Shaping a minibinder against mitochondrial protein 41 (AIM41)

The target, Altered inheritance of mitochondria protein 41 from Dothideomycetes incertae sedis: MSAPIRLSLPHTRRAPSRTIWRFQSTSASAEQPASPLLVKIRNDLKVALRAKDTTRLNVLRAILADVINASKTSSPVTSDIQLFALIRKRTSASREAASQFATAGRMDLVEKEEAQTRILDEYAGEVEAVGAEEMEKAIQEVVEQMKEQGKVVLGQVMKALIGEGGSLAGKSVDRKELAAAVKRAVG

The starting 64-residue binder: MMTPQERADLFRAEVDDLLRLAEEGDVSEAEMDAAFDSLDALLSGDGPDLPEDLRERFRERRRQ

Computed backbone of the complex, before any changes:
Amino acid sequence: MSAPIRLSLPHTRRAPSRTIWRFQSTSASAEQPASPLLVKIRNDLKVALRAKDTTRLNVLRAILADVINASKTSSPVTSDIQLFALIRKRTSASREAASQFATAGRMDLVEKEEAQTRILDEYAGEVEAVGAEEMEKAIQEVVEQMKEQGKVVLGQVMKALIGEGGSLAGKSVDRKELAAAVKRAVG
Amino acid sequence: MMTPQERADLFRAEVDDLLRLAEEGDVSEAEMDAAFDSLDALLSGDGPDLPEDLRERFRERRRQ
Repeated sequence: MSAPIRLSLPHTRRAPSRTIWRFQSTSASAEQPASPLLVKIRNDLKVALRAKDTTRLNVLRAILADVINASKTSSPVTSDIQLFALIRKRTSASREAASQFATAGRMDLVEKEEAQTRILDEYAGEVEAVGAEEMEKAIQEVVEQMKEQGKVVLGQVMKALIGEGGSLAGKSVDRKELAAAVKRAVG
Repeated sequence: MMTPQERADLFRAEVDDLLRLAEEGDVSEAEMDAAFDSLDALLSGDGPDLPEDLRERFRERRRQ
């Protein structure tokens, strides 16, 4: 005779799951904007410190300091899209600086800037972003459609791409890069 | 009350100090974890004022 039901009884029968007091479901957890990339950057800062990876540490520190500075501005960083734009802005500045250093013959500074740029590109690639090929394809489709209507206007093309119902609406795309590509396509 | 600029400056300084101490080999695991908690507080402090111990560290650094 086996009696498997012994010992366990700390928790009684099932508690009623239905509580008339529903105010807890509105907990502040829904209020916190989540940026998975920002979380990764914060964690990677700690890893870089433990590894004494000075180059990566300097890049991550600069990104996070910019996030802190932006917290009280009209454009706080609260999403991966906003963080992606910040990272791309830094990448552009770093590439421009490397070009100027190369012109001045300071190849030691060029190498330093290029190392930072590689790290910036690594984090930008973590974001689910529209690739250049997809972007160009979408631009050509809209431009061809507007040529059939006899008028191609830069602002209308941008609105058709990223406005409500556009093929790039809601996707991670660098607005500066998109605008430049649209301008080239329009003429 | 600490401005975003002062908070960012403190964040940069804390990272630099921690790297220097880690390179010297004088940082225990417990000290490293405590330093990471301080960095997390600086990154997350958009609410009320930062904890008093962090504000005291900021004041202490300014004296040096």

The site is a helical face of the target, where Leu45, Leu49, Leu57, Leu64 and Ile68 lie among the basic Arg42, Lys46, Arg50 and Arg61. The binder covers it with its first two helices. All structures and binding changes here come from computation, not laboratory measurement. Each variant swaps binder residues in the baseline, the best design so far.

Placed in the starting design, p.Phe36Tyr/p.Leu42Lys shifts predicted binding unfavorably. Phe36, in helix 2, packs against target Lys46, Leu49 and Arg50. Tyrosine lets go of Arg50 but hydrogen-bonds to the Lys46 backbone, while binder position 42 only grazes target Ile68 either way. These contacts do not explain the decline.

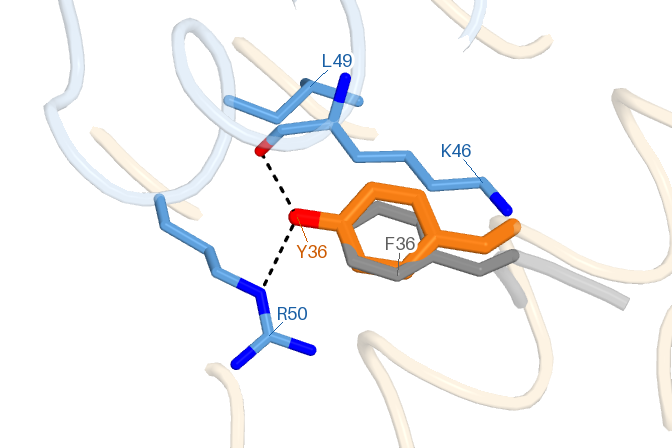
Close-up of p.Phe36Tyr, old side chain gray and new orange, with target Lys46, Leu49 and Arg50 in blue. These views use one predicted model apiece and draw its polar contacts as dashes; a bond that most other predictions lack is treated as absent in the text.

Here p.Leu18Ser/p.Leu19Ala is examined, and predicted binding is about unchanged, so the baseline stays. In helix 1, serine keeps leucine's contact with target Leu49, while alanine merely brushes the target Leu57 that Leu19 rested on. Smaller side chains seem tolerable here.

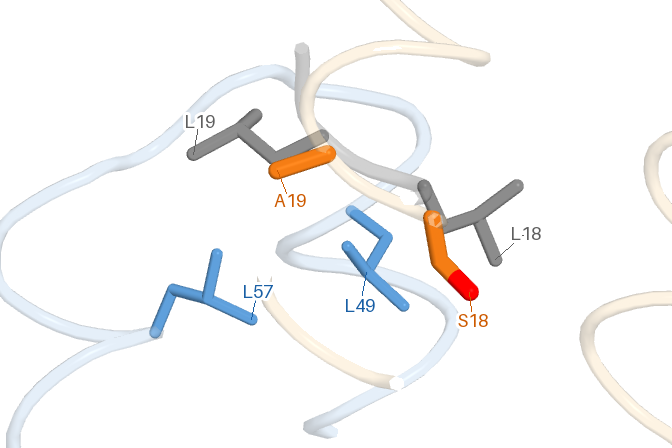
The p.Leu18Ser/p.Leu19Ala swaps near target Leu49 and Leu57, old binder overlaid on the new pose.

Relative to the baseline, p.Phe36Leu/p.Ser44Asp strengthens the modelled association. Leu36 keeps only target Lys46 of phenylalanine's three partners. Further along helix 2, aspartate turns serine's hydrogen bond with target Arg42 into a salt bridge. Charge pairing may outweigh the lost packing, though neither swap is tested alone. Both are carried forward.

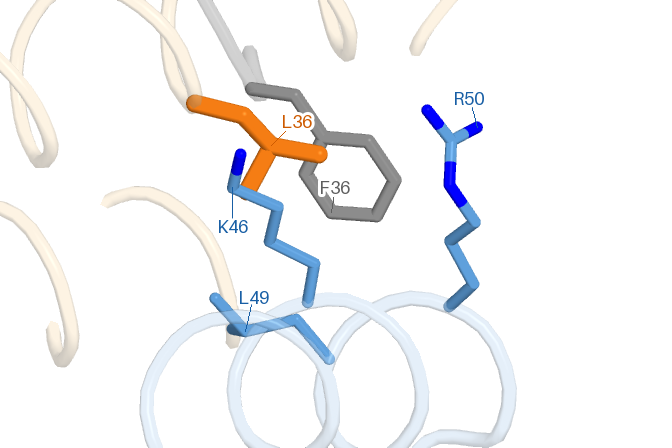
The p.Phe36Leu swap beside target Lys46, Leu49 and Arg50, old binder overlaid on the new pose.

Our model estimates that p.Glu6Leu/p.Leu18Met greatly diminishes binding. Binder position 6 has no lasting target contact before or after, and methionine only skims target Leu49, where leucine sat firmly. The flexible chain may fit less well, or losing the glutamate may matter indirectly.

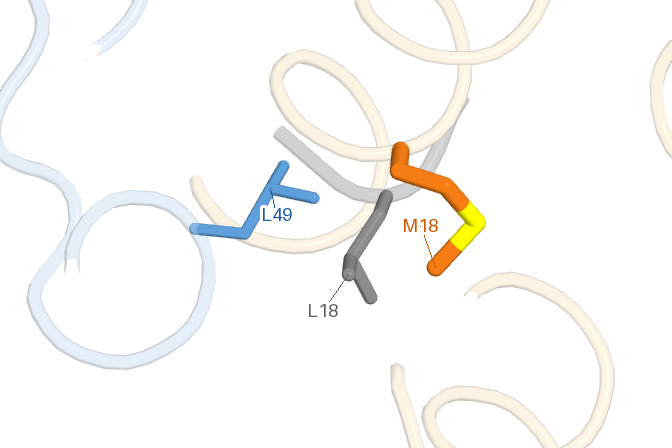
The p.Leu18Met swap beside target Leu49.

In predicted binding, p.Glu23Gln/p.Asp40Phe makes the binder superior to the baseline. Binder position 23 stays at the fringe of target Lys52 and Thr54. In helix 2, Asp40's salt bridges to target Arg42 and Lys46 give way to a ring lying against Arg42 and Leu45, plausibly covering nonpolar surface. The pose moves, adding contacts with target Asn69 and Leu49 but breaking binder Ala22's backbone hydrogen bond to target Lys52. This pair joins the baseline.

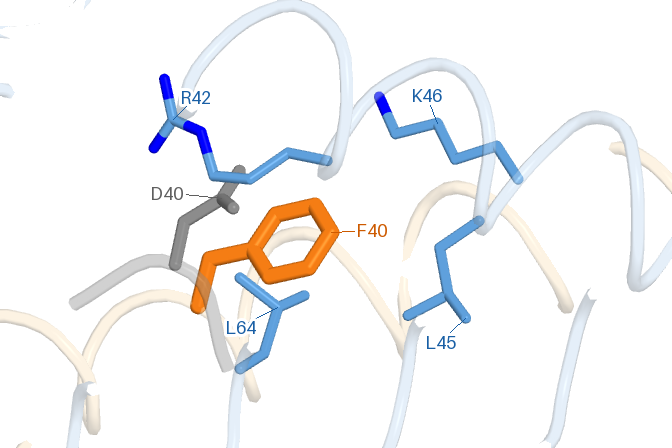
The p.Asp40Phe swap among target Arg42, Leu45, Lys46 and Leu64, old binder overlaid on the new pose.

If p.Leu18Ile/p.Asp33Tyr is applied, binding is expected to drop steeply. The model cannot place this variant reliably, so its contacts are unknown. Tyrosine cannot reproduce Asp33's salt bridge to target Arg50, and branched isoleucine may sit differently against target Leu49. Either could contribute.

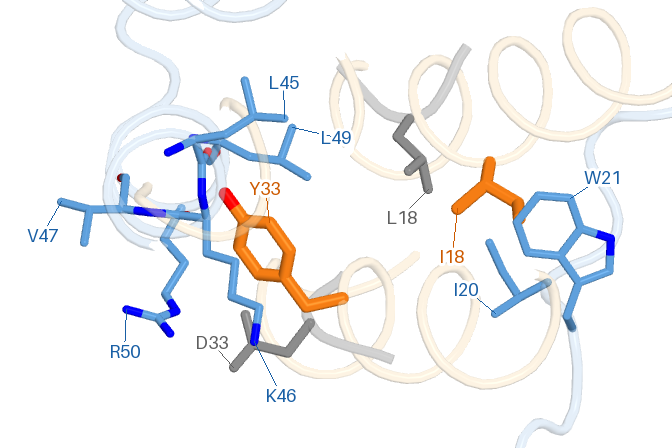
The p.Leu18Ile/p.Asp33Tyr swaps near target Lys46, Leu49 and Arg50, variant overlaid on the earlier pose.

Introducing p.Asp17Leu/p.Arg57His moves computed binding sharply the unfavorable way. Leu17 in helix 1 newly grazes target Ile20, and helix 3's position 57 hardly reaches target Thr19 with either side chain. Elsewhere, packing on target Lys72, Asn69 and Ile20 is traded for Leu45 and Leu64. Such peripheral swaps offer no clear explanation.

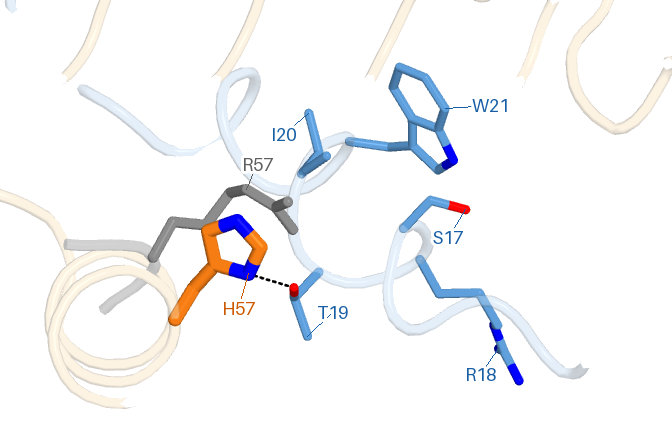
The p.Arg57His swap near target Thr19, Ile20 and Trp21.

With p.Pro4Arg/p.Ala8Ile, predicted binding is greatly diminished. Pro4, early in helix 1, rests on target Asn69 and Lys72, and arginine brings a like charge close to that lysine. Ala8 nestles against target Ala65, Ile68 and Asn69, whereas isoleucine retains only Ile68. Repulsion and crowding may both drive the accompanying change of pose.

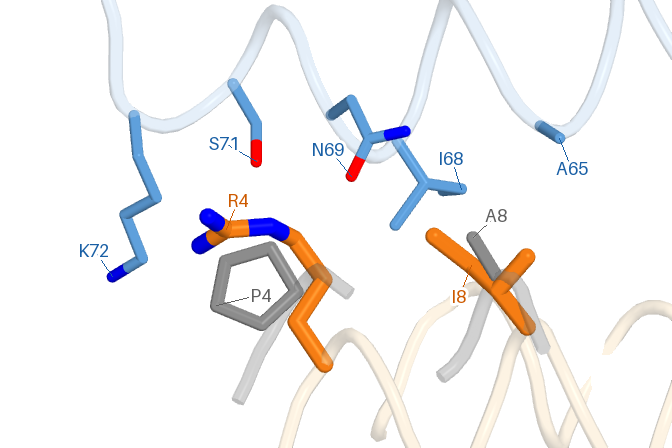
The p.Pro4Arg/p.Ala8Ile swaps near target Ala65, Ile68, Asn69 and Lys72.

Against the baseline, p.Leu19Met/p.Leu39Tyr severely weakens the modelled association. Leu19 now lies on target Leu49, Thr54 and Leu57, while binder Leu39 has no persistent target contact. No dependable pose emerges. Since alanine at 19 was tolerated earlier, methionine's length or the bulky tyrosine are likelier causes than simply losing leucine.

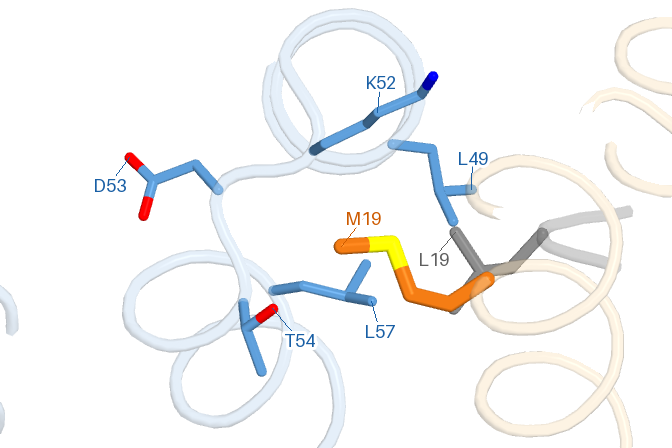
The p.Leu19Met swap near target Leu49, Thr54 and Leu57.

The model estimates a large loss of binding for p.Gln5Asn/p.Val15Pro. In the baseline, Gln5 makes a backbone hydrogen bond with target Asn69, and Val15 packs against target Leu57 and Arg61. The variant's placement is uncertain. Proline lacks the amide hydrogen a helix needs, so it probably distorts helix 1.

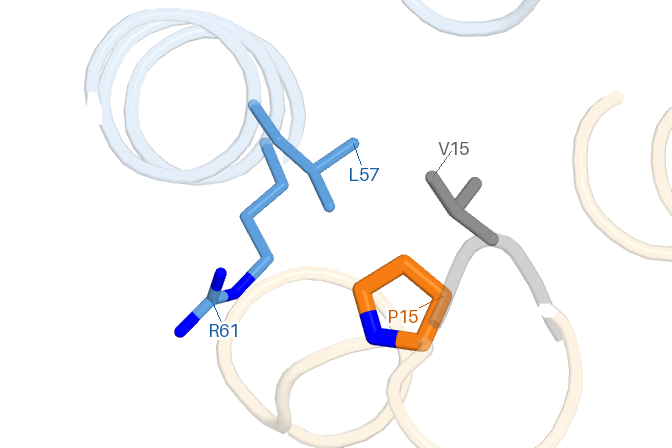
The p.Val15Pro swap beside target Leu57 and Arg61.

As a binder, p.Val15Trp/p.Leu18Asp is predicted to be far inferior to the baseline. Again no trustworthy pose results. Tryptophan may be too large for valine's place by target Leu57 and Arg61, and aspartate would set a charge against nonpolar target Leu49.

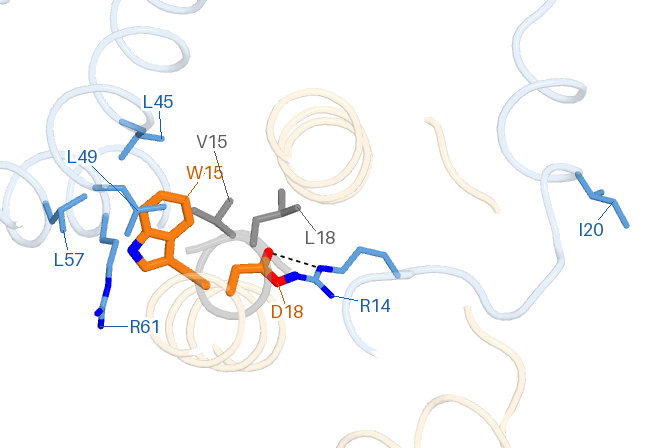
The p.Val15Trp/p.Leu18Asp swaps near target Leu49, Leu57 and Arg61.

Apply p.Ala8Ile/p.Arg20Glu, and computed binding falls a long way. The complex is too uncertain to read contacts from, and binder Arg20 had no stable one to lose. Both variants carrying Ile8 fare badly, suggesting little room beside target Ala65 and Ile68, although each includes another swap.

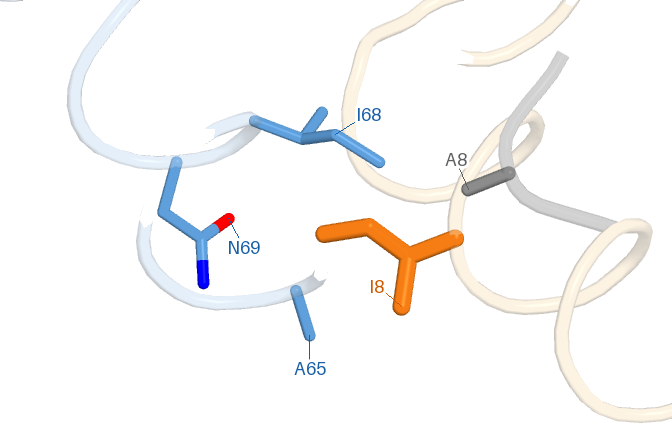
The p.Ala8Ile swap beside target Ala65, Ile68 and Asn69.

In the baseline, p.Leu18Met/p.Leu39Phe produces a strongly unfavorable shift in predicted binding. Methionine keeps target Leu49 and adds Trp21, while binder position 39 still has no regular partner. The binder moves, gaining target Leu45 and Lys52 but losing packing on Lys72, Asn69 and Ile20. An aromatic ring at 39 might disturb the binder's own helix packing.

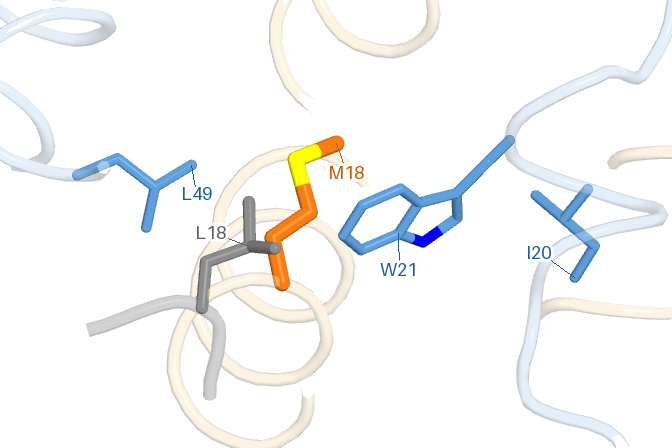
The p.Leu18Met swap near target Ile20, Trp21 and Leu49.

Next comes p.Leu21Phe/p.Gln64Leu, which leaves modelled binding much reduced. Binder Leu21 only brushes target Ile20, and neither phenylalanine nor the binder's terminal residue holds on to the target. The pose changes and sheds packing on target Asn69, Arg50 and Ile20, so the effect is presumably indirect.

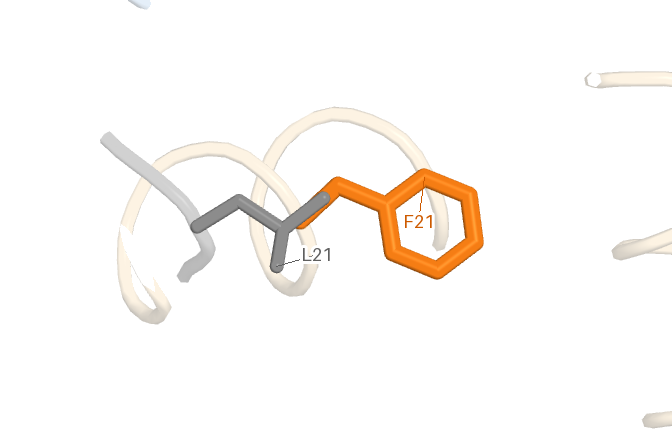
The p.Leu21Phe swap, old binder overlaid on the new pose, with no target residue near enough to draw.

Compared with the baseline, p.Met1Ser/p.Arg12Lys strengthens the predicted association. The binder's first residue stays clear of the target. In helix 1, Lys12 preserves arginine's packing on target Arg61 and Ala65 and adds a backbone hydrogen bond with Arg61. The slimmer side chain may settle better there, though a few contacts elsewhere disappear and the swaps are not separated. Both are kept.

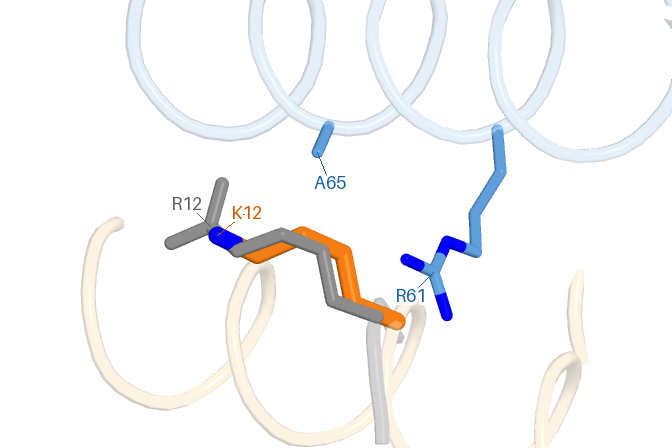
The p.Arg12Lys swap beside target Arg61 and Ala65.

Our model estimates that p.Leu18Tyr/p.Leu43Gly cuts binding drastically. Tyrosine retains target Leu49 but loses leucine's contact with Trp21. In helix 2, Leu43 lies against target Arg42, Leu64, Val67 and Ile68, whereas glycine scarcely reaches Ile68, and the pose shifts. Glycine likely leaves a hydrophobic gap and loosens the helix.

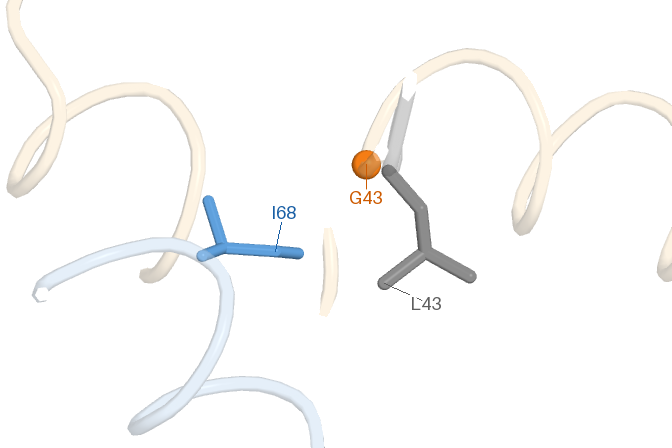
The p.Leu43Gly swap near target Ile68, old binder overlaid on the new pose.

The best design overall carries p.Met1Ser/p.Arg12Lys/p.Glu23Gln/p.Phe36Leu/p.Asp40Phe/p.Ser44Asp. It has a confidently modelled interface and is predicted to bind far better than the start.

Its sequence: SMTPQERADLFKAEVDDLLRLAQEGDVSEAEMDAALDSLFALLDGDGPDLPEDLRERFRERRRQ

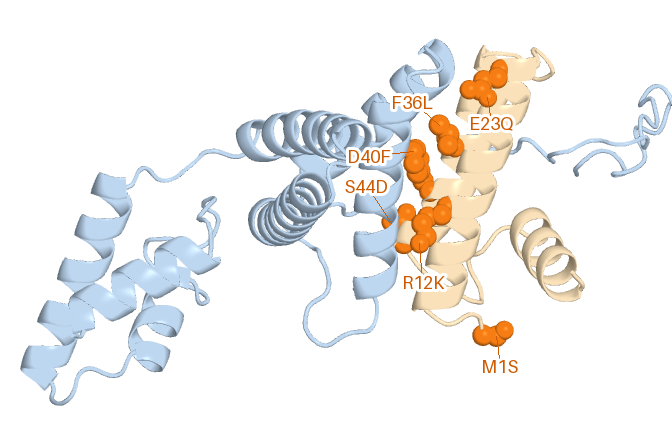
The final complex, target pale blue and binder pale orange, with side chains that differ from the start as orange spheres.

The predictions favor a closely fitted nonpolar surface. On binder helix 1, that means Pro4, a small Ala8, Phe11 over target Leu64 and Ile68, a compact Val15, and leucines at 18 and 19 by target Leu49, though serine and alanine were tolerated there together. Lys12 suits the spot by target Arg61 and Ala65. On helix 2, Leu36, Phe40 and Leu43 cover the target from Arg42 and Leu45 to Leu49 and Ile68. Several binder residues, including Leu39, also meet target Trp21 in the final model.

Around this surface, the favored design has binder Asp16, Asp33 and Asp37 pairing with target Arg61, Arg50 and Lys46, respectively. Not every salt bridge seems necessary, since those of Asp40 are given up and Asp44 ends by target Ala28 instead of Arg42. Bearing in mind that every swap came paired, the predictions argue against positive charge near target Lys72, extra bulk at binder positions 8, 15, 18 and 39, and proline at 15 or glycine at 43.